Designing a nanobody against a luciferase family protein

The target is a luciferase family protein from Actinomycetes, possibly a single domain of it.

Target sequence: MSDDHGDVLWEAFVIALLAVGPVAERRSRYGDKPALFTASREIAHMEAPGVIDLRITRAGWRQVQEHFSGDPAVRRDPSRRDWIELHVSSSADLDRLGGLLAAALAANS

Starting nanobody: EVQLVESGGGVVQPGGSLRLSCVASRIIVSKSVMAWYRQTPGNQRDWLATILPNGVTLYADSVKGRFTVSRDNAKNTVYLQMNSLRPEDTALYYCRDQFASYWGQGTLVTVSS

Co-folded model of the target and the binder:
Amino acid sequence: MSDDHGDVLWEAFVIALLAVGPVAERRSRYGDKPALFTASREIAHMEAPGVIDLRITRAGWRQVQEHFSGDPAVRRDPSRRDWIELHVSSSADLDRLGGLLAAALAANS
Amino acid sequence: EVQLVESGGGVVQPGGSLRLSCVASRIIVSKSVMAWYRQTPGNQRDWLATILPNGVTLYADSVKGRFTVSRDNAKNTVYLQMNSLRPEDTALYYCRDQFASYWGQGTLVTVSS
């Protein structure tokens, strides 16, 4: 299976994050994969096609969690305090994530 | 259906100030992530400022130190205080609930001598 769909989704994610605040694309500090950085730290990277790790922090999550309870695209691992996993299958998934992305930017600025 | 109504735009000289208002219905602004954007003809909307439920704010570099986002929870209203206005601040200004995919009509700010 080609990863072209994953690259398109990552590009859409970059555009979505830029629409809510300043980030720069660089290589991840956690491996050979694309990532997004604020001035202070890495806040997102593509873990797999359509699977994006986002640094929301516990405090940032509390700002937005009621909007995403039960949302299958937004997955939390209890062992990872500051990170959530986004499962993006289309650009439409990104349209409803703006507040989550803004909260992540605010928490990592 | 959520409605966001921007107002307070107008014509002002360089160095002047304006305060924009965004009155919301069907959402509680203090429980949402609210933001301001602006747009010039032929361009995408540019993000300017965000206010989170806990009151934390974030600003684009182009407006940091000149613009302040705030809210009045009793009036369910978000504000953008714009100081030291420049001709390049001329634009149509929008507020947005960052969980929504719709845009209102906006309020026009013209900075000219």

The site is mostly helical, comprising target A19 and V20 with the adjoining loop, the stretch from Q63 to F68, and the region from D95 to S109. Numbering is sequential along each chain, not by an antibody scheme. All structures and effects on binding are computed estimates, not measurements. Each trial alters the reference, the best design so far, which changes only when a variant beats it.

Should we worry about what T50V does to binding?

Result: Yes, binding is predicted to worsen greatly. Binder T50, in CDR2, only grazes target A102, and the variant has no reliable docked position. Valine swaps a hydroxyl for a methyl, but so faint a contact does not explain the loss.

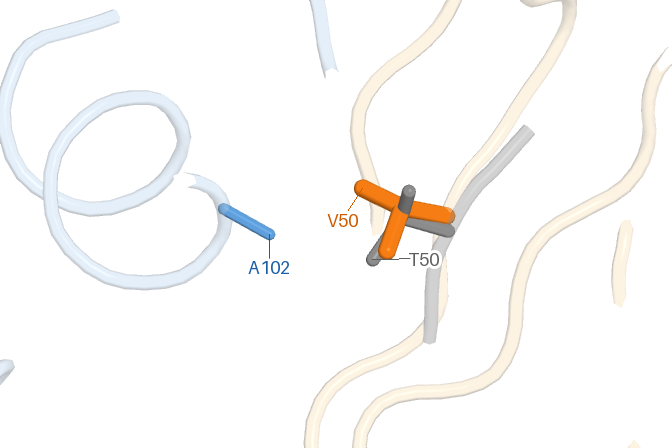
T50V beside target A102, with the old side chain gray, the new one orange and the target blue. Dashes in these pictures mark polar contacts in a single prediction; the description keeps to bonds found in a majority of the models.

Is N54P better, worse or the same for binding?

Result: Much worse, by prediction. Binder N54, in CDR2, rests against target Q63 and hydrogen-bonds to it through its backbone. The variant cannot be placed confidently. Proline restricts the backbone and lacks an amide hydrogen, which may upset this arrangement.

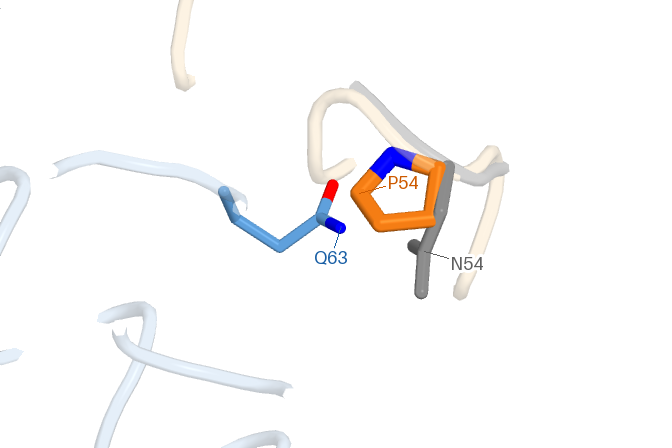
N54P, laid onto the reference pose, near target Q63.

Does V33F improve or worsen binding?

Result: It is predicted to worsen it sharply. Binder V33, in CDR1, sits against target G99, while the variant finds no convincing fit. Glycine lets a partner approach the helix closely, probably leaving too little room for a ring.

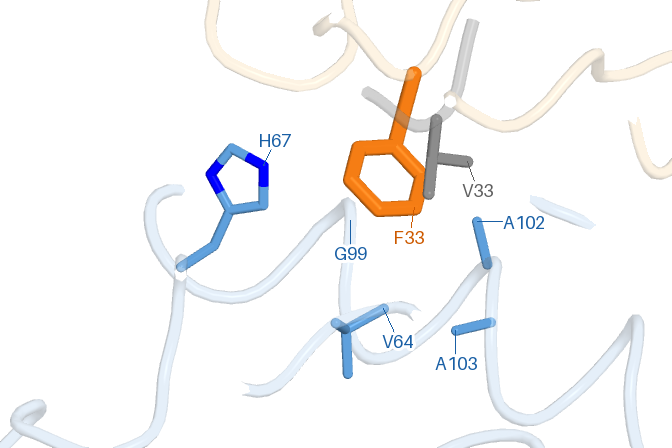
V33F with target V64, H67, G99, A102 and A103.

How does F99Y affect recognition of the target?

Result: Predicted recognition suffers. Binder F99, in CDR3, nestles among target V64, H67, F68 and G99. With tyrosine the docking becomes uncertain, perhaps because the added hydroxyl suits this largely nonpolar patch poorly.

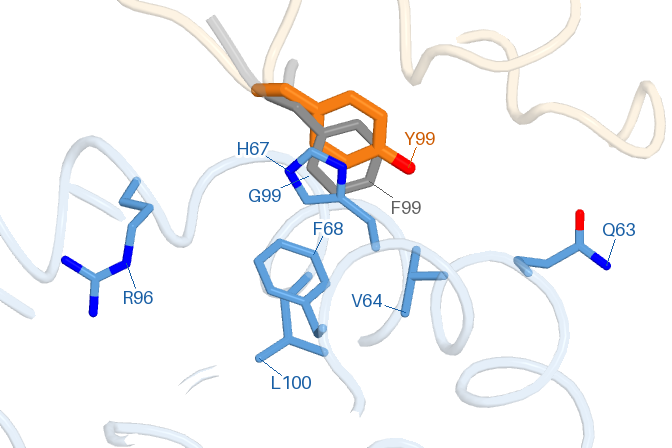
F99Y with target V64, H67, F68 and G99.

Is A100R expected to increase affinity?

Result: Yes, an increase is expected, and A100R enters the reference. Both alanine and arginine at this CDR3 position merely brush target D95. Attraction between opposite charges could help, although no salt bridge appears.

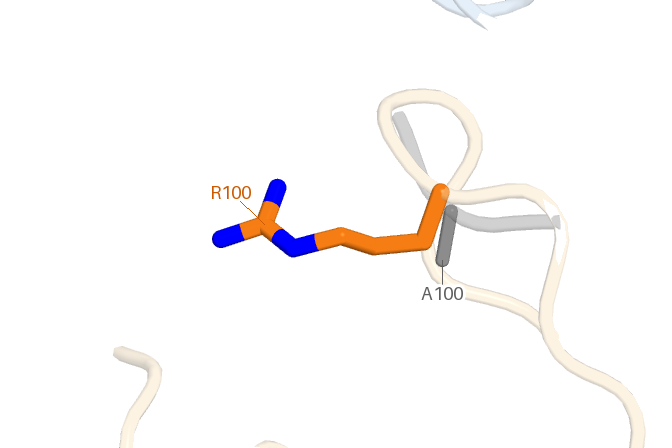
A100R, with no target residue close enough to be drawn.

Is F99I enhancing, neutral or detrimental for affinity?

Result: Strongly detrimental, as modelled. The ring against target V64, H67, F68 and G99 is gone, and no dependable pose remains. Isoleucine is also hydrophobic, so its branched shape may be the difficulty.

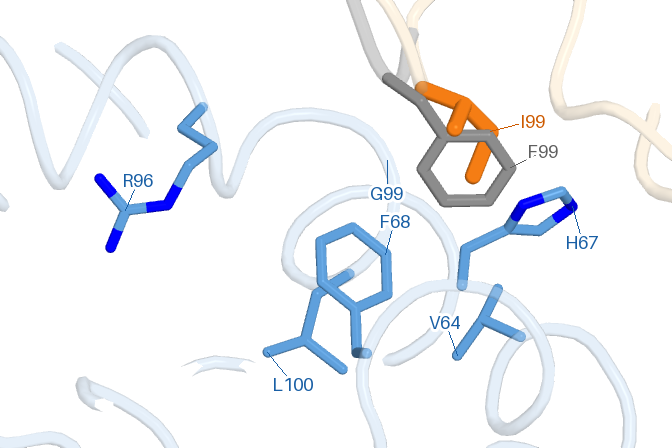
F99I with target V64, H67, F68 and G99.

Should we worry about F99Y, now alongside binder R100?

Result: Yes, predicted binding falls steeply. Tyrosine keeps phenylalanine's contacts with target V64, H67, F68 and G99, while binder K31 loses a backbone hydrogen bond to H67. The hydroxyl may again be unwelcome, but the contacts hardly account for so large a drop.

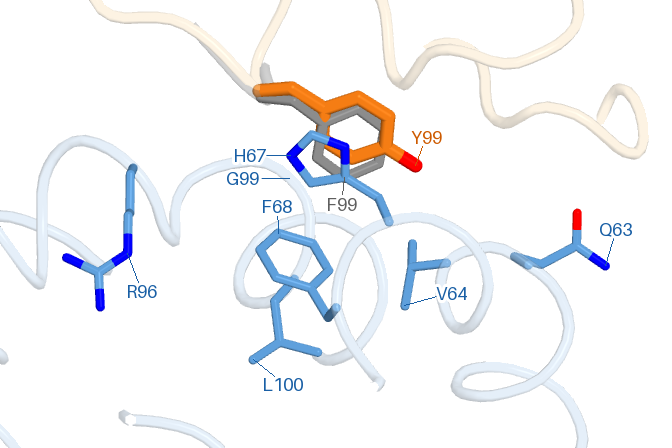
F99Y in the R100 background, with target V64, H67, F68 and G99.

Is P53D better, worse or the same for binding?

Result: Far worse, by prediction. Binder P53 lightly touches target Q63, and the aspartate variant has no trustworthy placement. Proline may matter mainly for shaping CDR2.

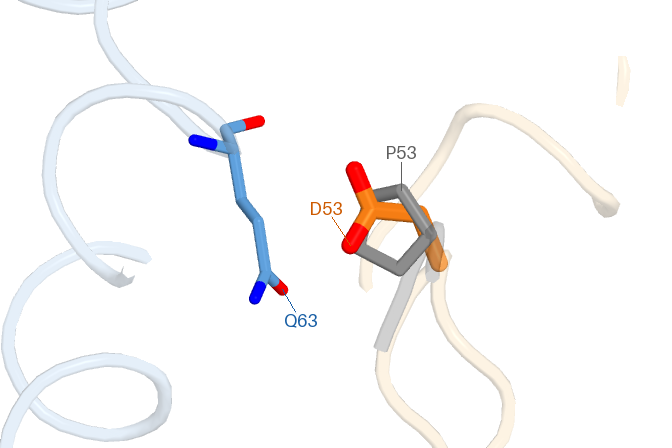
P53D near target Q63.

Does T50S+L52A+L58R+S101R improve or worsen binding?

Result: It is predicted to worsen it greatly, leaving the docking unresolved. In the reference, binder L52 lies against target A103 and A106, and binder L58 against L105 and A106. Binder T50 skims target A102, and binder S101 skims D95 and R96. Losing both leucines' nonpolar packing is a plausible cause, but no substitution is isolated.

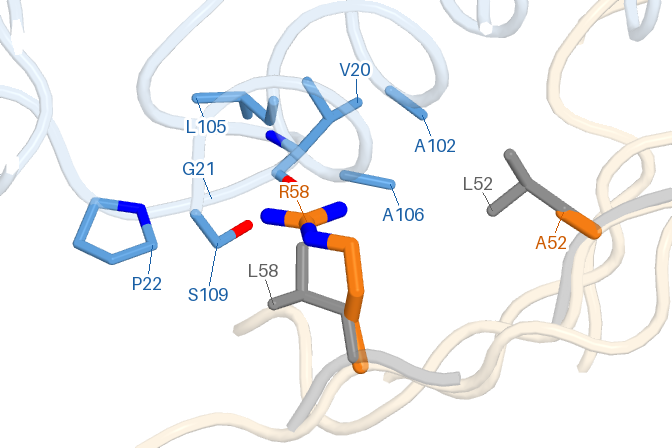
L58R and L52A, laid onto the reference pose, with target A102, L105 and A106.

How does L52V+V56L+F99I+R100Y affect recognition?

Result: Predicted recognition suffers badly. Binder V52 keeps target A106 but loses A103, and the new L56 only grazes A106. Binder I99 retains just H67 from phenylalanine's patch, while Y100 trades a faint contact with target D95 for one with H67. F99I is unfavorable alone, so it probably contributes.

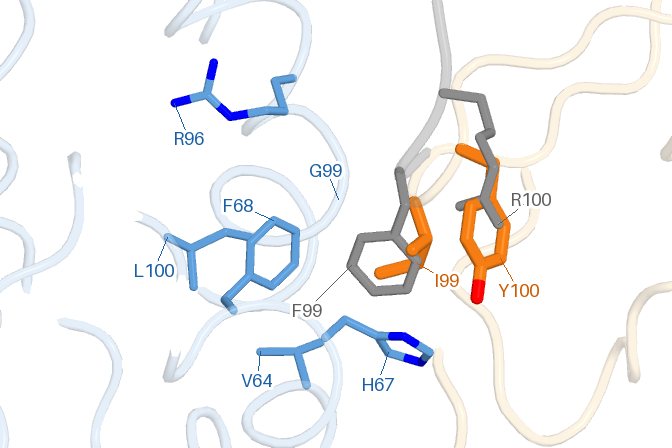
F99I and R100Y with target V64, H67, F68 and G99.

Is Q98L expected to increase affinity?

Result: Yes, a large increase is expected, and Q98L is carried forward. This CDR3 position keeps its backbone-to-backbone hydrogen bond with target G99, and leucine adds packing against target G98. A nonpolar side chain probably covers this part of the helix better. Binder K31 loses its bond to target H67, which therefore seems dispensable.

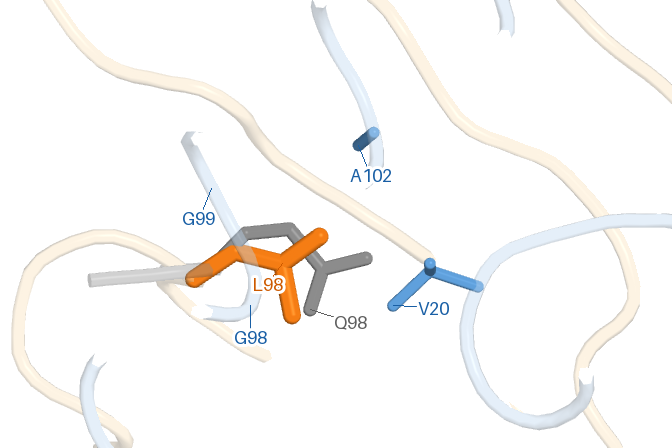
Q98L with target V20, G98, G99 and A102.

Is L98F enhancing, neutral or detrimental for affinity?

Result: Severely detrimental, as modelled. Phenylalanine touches target V20, G98 and G99, but the backbone hydrogen bond to G99 disappears. The bulkier ring may push the two backbones out of alignment.

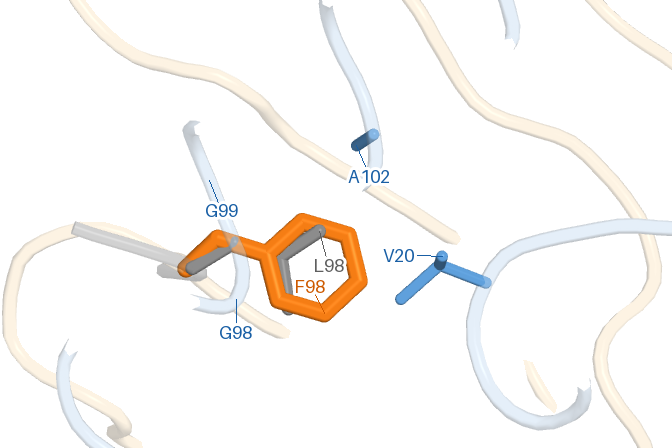
L98F with target V20, G98, G99 and A102.

Should we worry about what K31N+L52V+R96K+F99N does to binding?

Result: No, binding is predicted to improve, and all four substitutions join the reference. Binder K96 forms a salt bridge with target D95, which arginine barely reached. Binder N99 gives up target V64 and G99 but keeps F68, H67 and the backbone hydrogen bond that F99 makes to H67. Binder V52 retains target Q63 while losing A103 and A106, and position 31 has no steady contact either way.

Elsewhere, binder P53, V56 and L98 gain packing on target Q63, A106 and V20 respectively, while binder S101 loses a hydrogen bond to the D95 backbone. The salt bridge may help, but the credit belongs to the set.

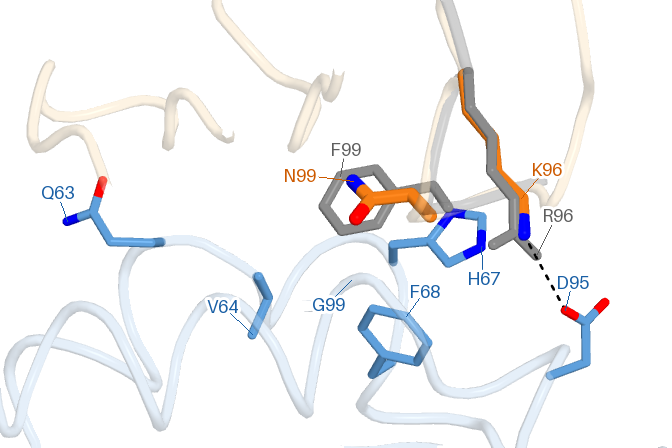
F99N and R96K with target V64, H67, F68 and D95.

Is V56L+K96R+L98Q+N99I better, worse or the same for binding?

Result: Much worse, by prediction. Binder R96 loses the salt bridge to target D95, Q98 loses target V20, and L56 loosens from A106. Binder I99 adds packing on target G99 but lacks the backbone bond to H67. Binder V52, R100 and S101 also lose their contacts with Q63, H67 and D95 respectively. Several losses probably add up.

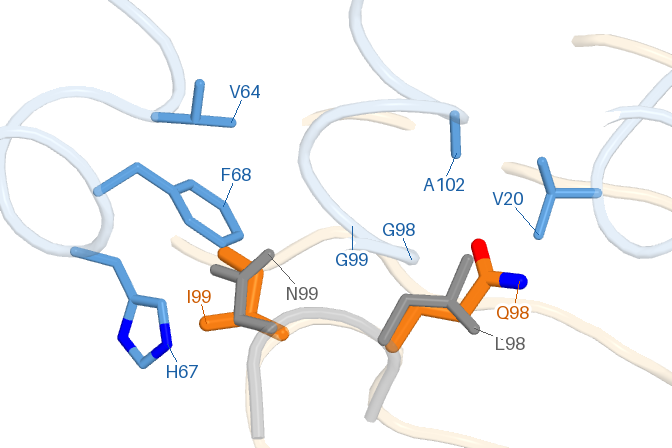
N99I and L98Q with target V20, H67, F68, G98 and G99.

Does N54D+V56S+K96R+N99F improve or worsen binding?

Result: It is predicted to worsen it. Binder D54 adds a hydrogen bond to target Q63, and F99 regains target V64 and G99. However, binder R96 again misses D95, S56 barely reaches A106, and binder V52 and R100 leave Q63 and H67. The gains apparently fail to offset these losses.

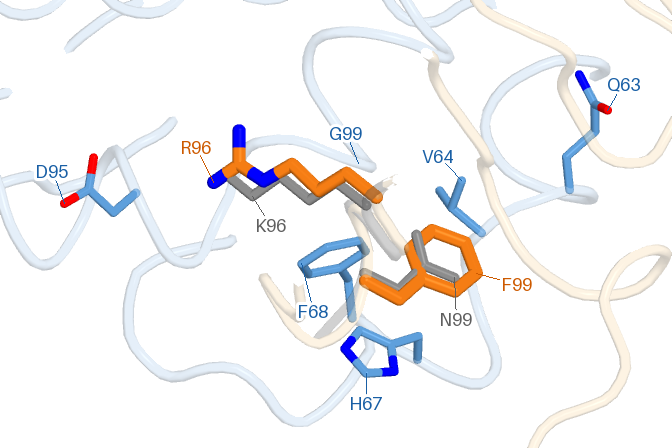
N99F and K96R with target V64, H67, F68 and D95.

How does P53F affect recognition?

Result: Predicted recognition suffers greatly. The ring reaches target V64 as well as Q63, and binder T50 gains a hydrogen bond to the backbone of target V20. Yet binder V52 loses its packing on Q63, and N54 its backbone bond there. As with aspartate, replacing proline may distort CDR2.

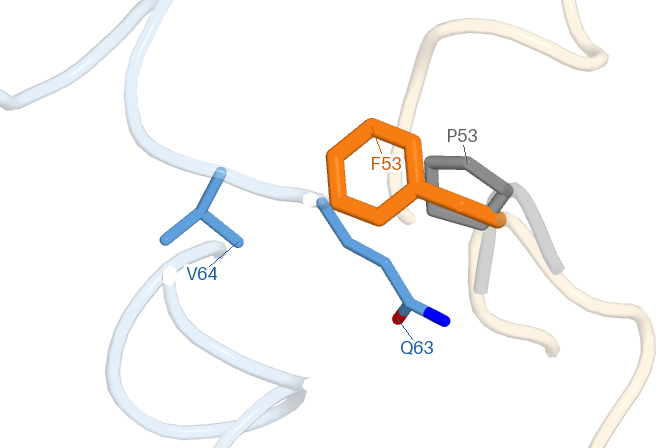
P53F with target Q63 and V64.

Is N54H+L58R+L98F+N99S expected to increase affinity?

Result: No, a large decrease is expected, and no credible pose emerges. The substitutions replace the binder residues that hold target Q63 (N54), L105 and A106 (L58), V20 and G99 (L98), and H67 and F68 (N99). L98F is already unfavorable alone, and the others' shares are unknown.

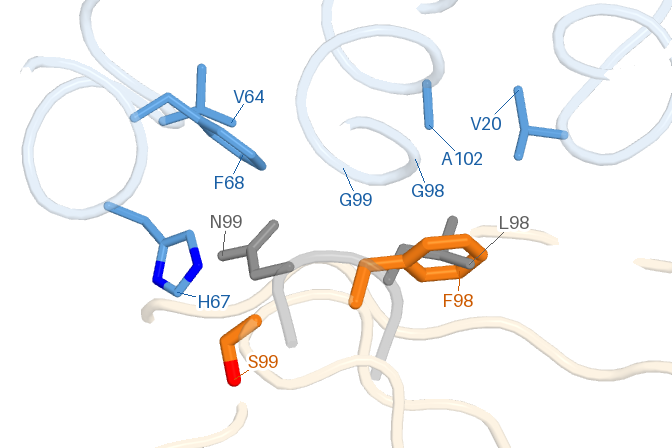
L98F and N99S, laid onto the reference pose, with target V20, H67, F68 and G99.

The best design carries K31N+L52V+R96K+Q98L+F99N+A100R. It has a confidently modelled interface and is predicted to bind far better than the start.

Final nanobody: EVQLVESGGGVVQPGGSLRLSCVASRIIVSNSVMAWYRQTPGNQRDWLATIVPNGVTLYADSVKGRFTVSRDNAKNTVYLQMNSLRPEDTALYYCKDLNRSYWGQGTLVTVSS

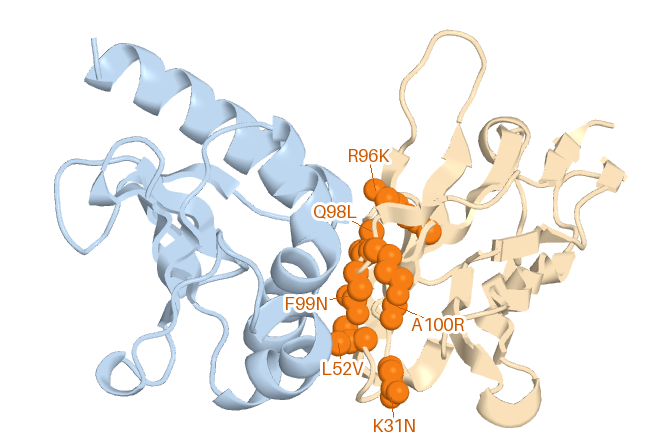
The final complex, with the target pale blue, the binder pale orange and side chains that differ from the start as orange spheres.

In CDR3, the predictions favor leucine at 98, packed against target V20 with its backbone bonded to G99, and arginine at 100, beside target H67. They also favor lysine at 96, paired with target D95, and asparagine at 99, against H67 and F68, though these two win only within a group. Phenylalanine also serves at 99.

Elsewhere, they favor keeping compact V33 against target G99, threonine at 50, P53 and N54 at target Q63, and nonpolar V56 and L58 around target A106. Framework Y37 and W47, never varied, hold target A19 through P22. The predictions argue against phenylalanine at 33, 53 or 98, aspartate at 53, proline at 54, and tyrosine or isoleucine at 99. Added contacts appear to be a poor trade when they cost the backbone hydrogen bonds to target Q63 or G99.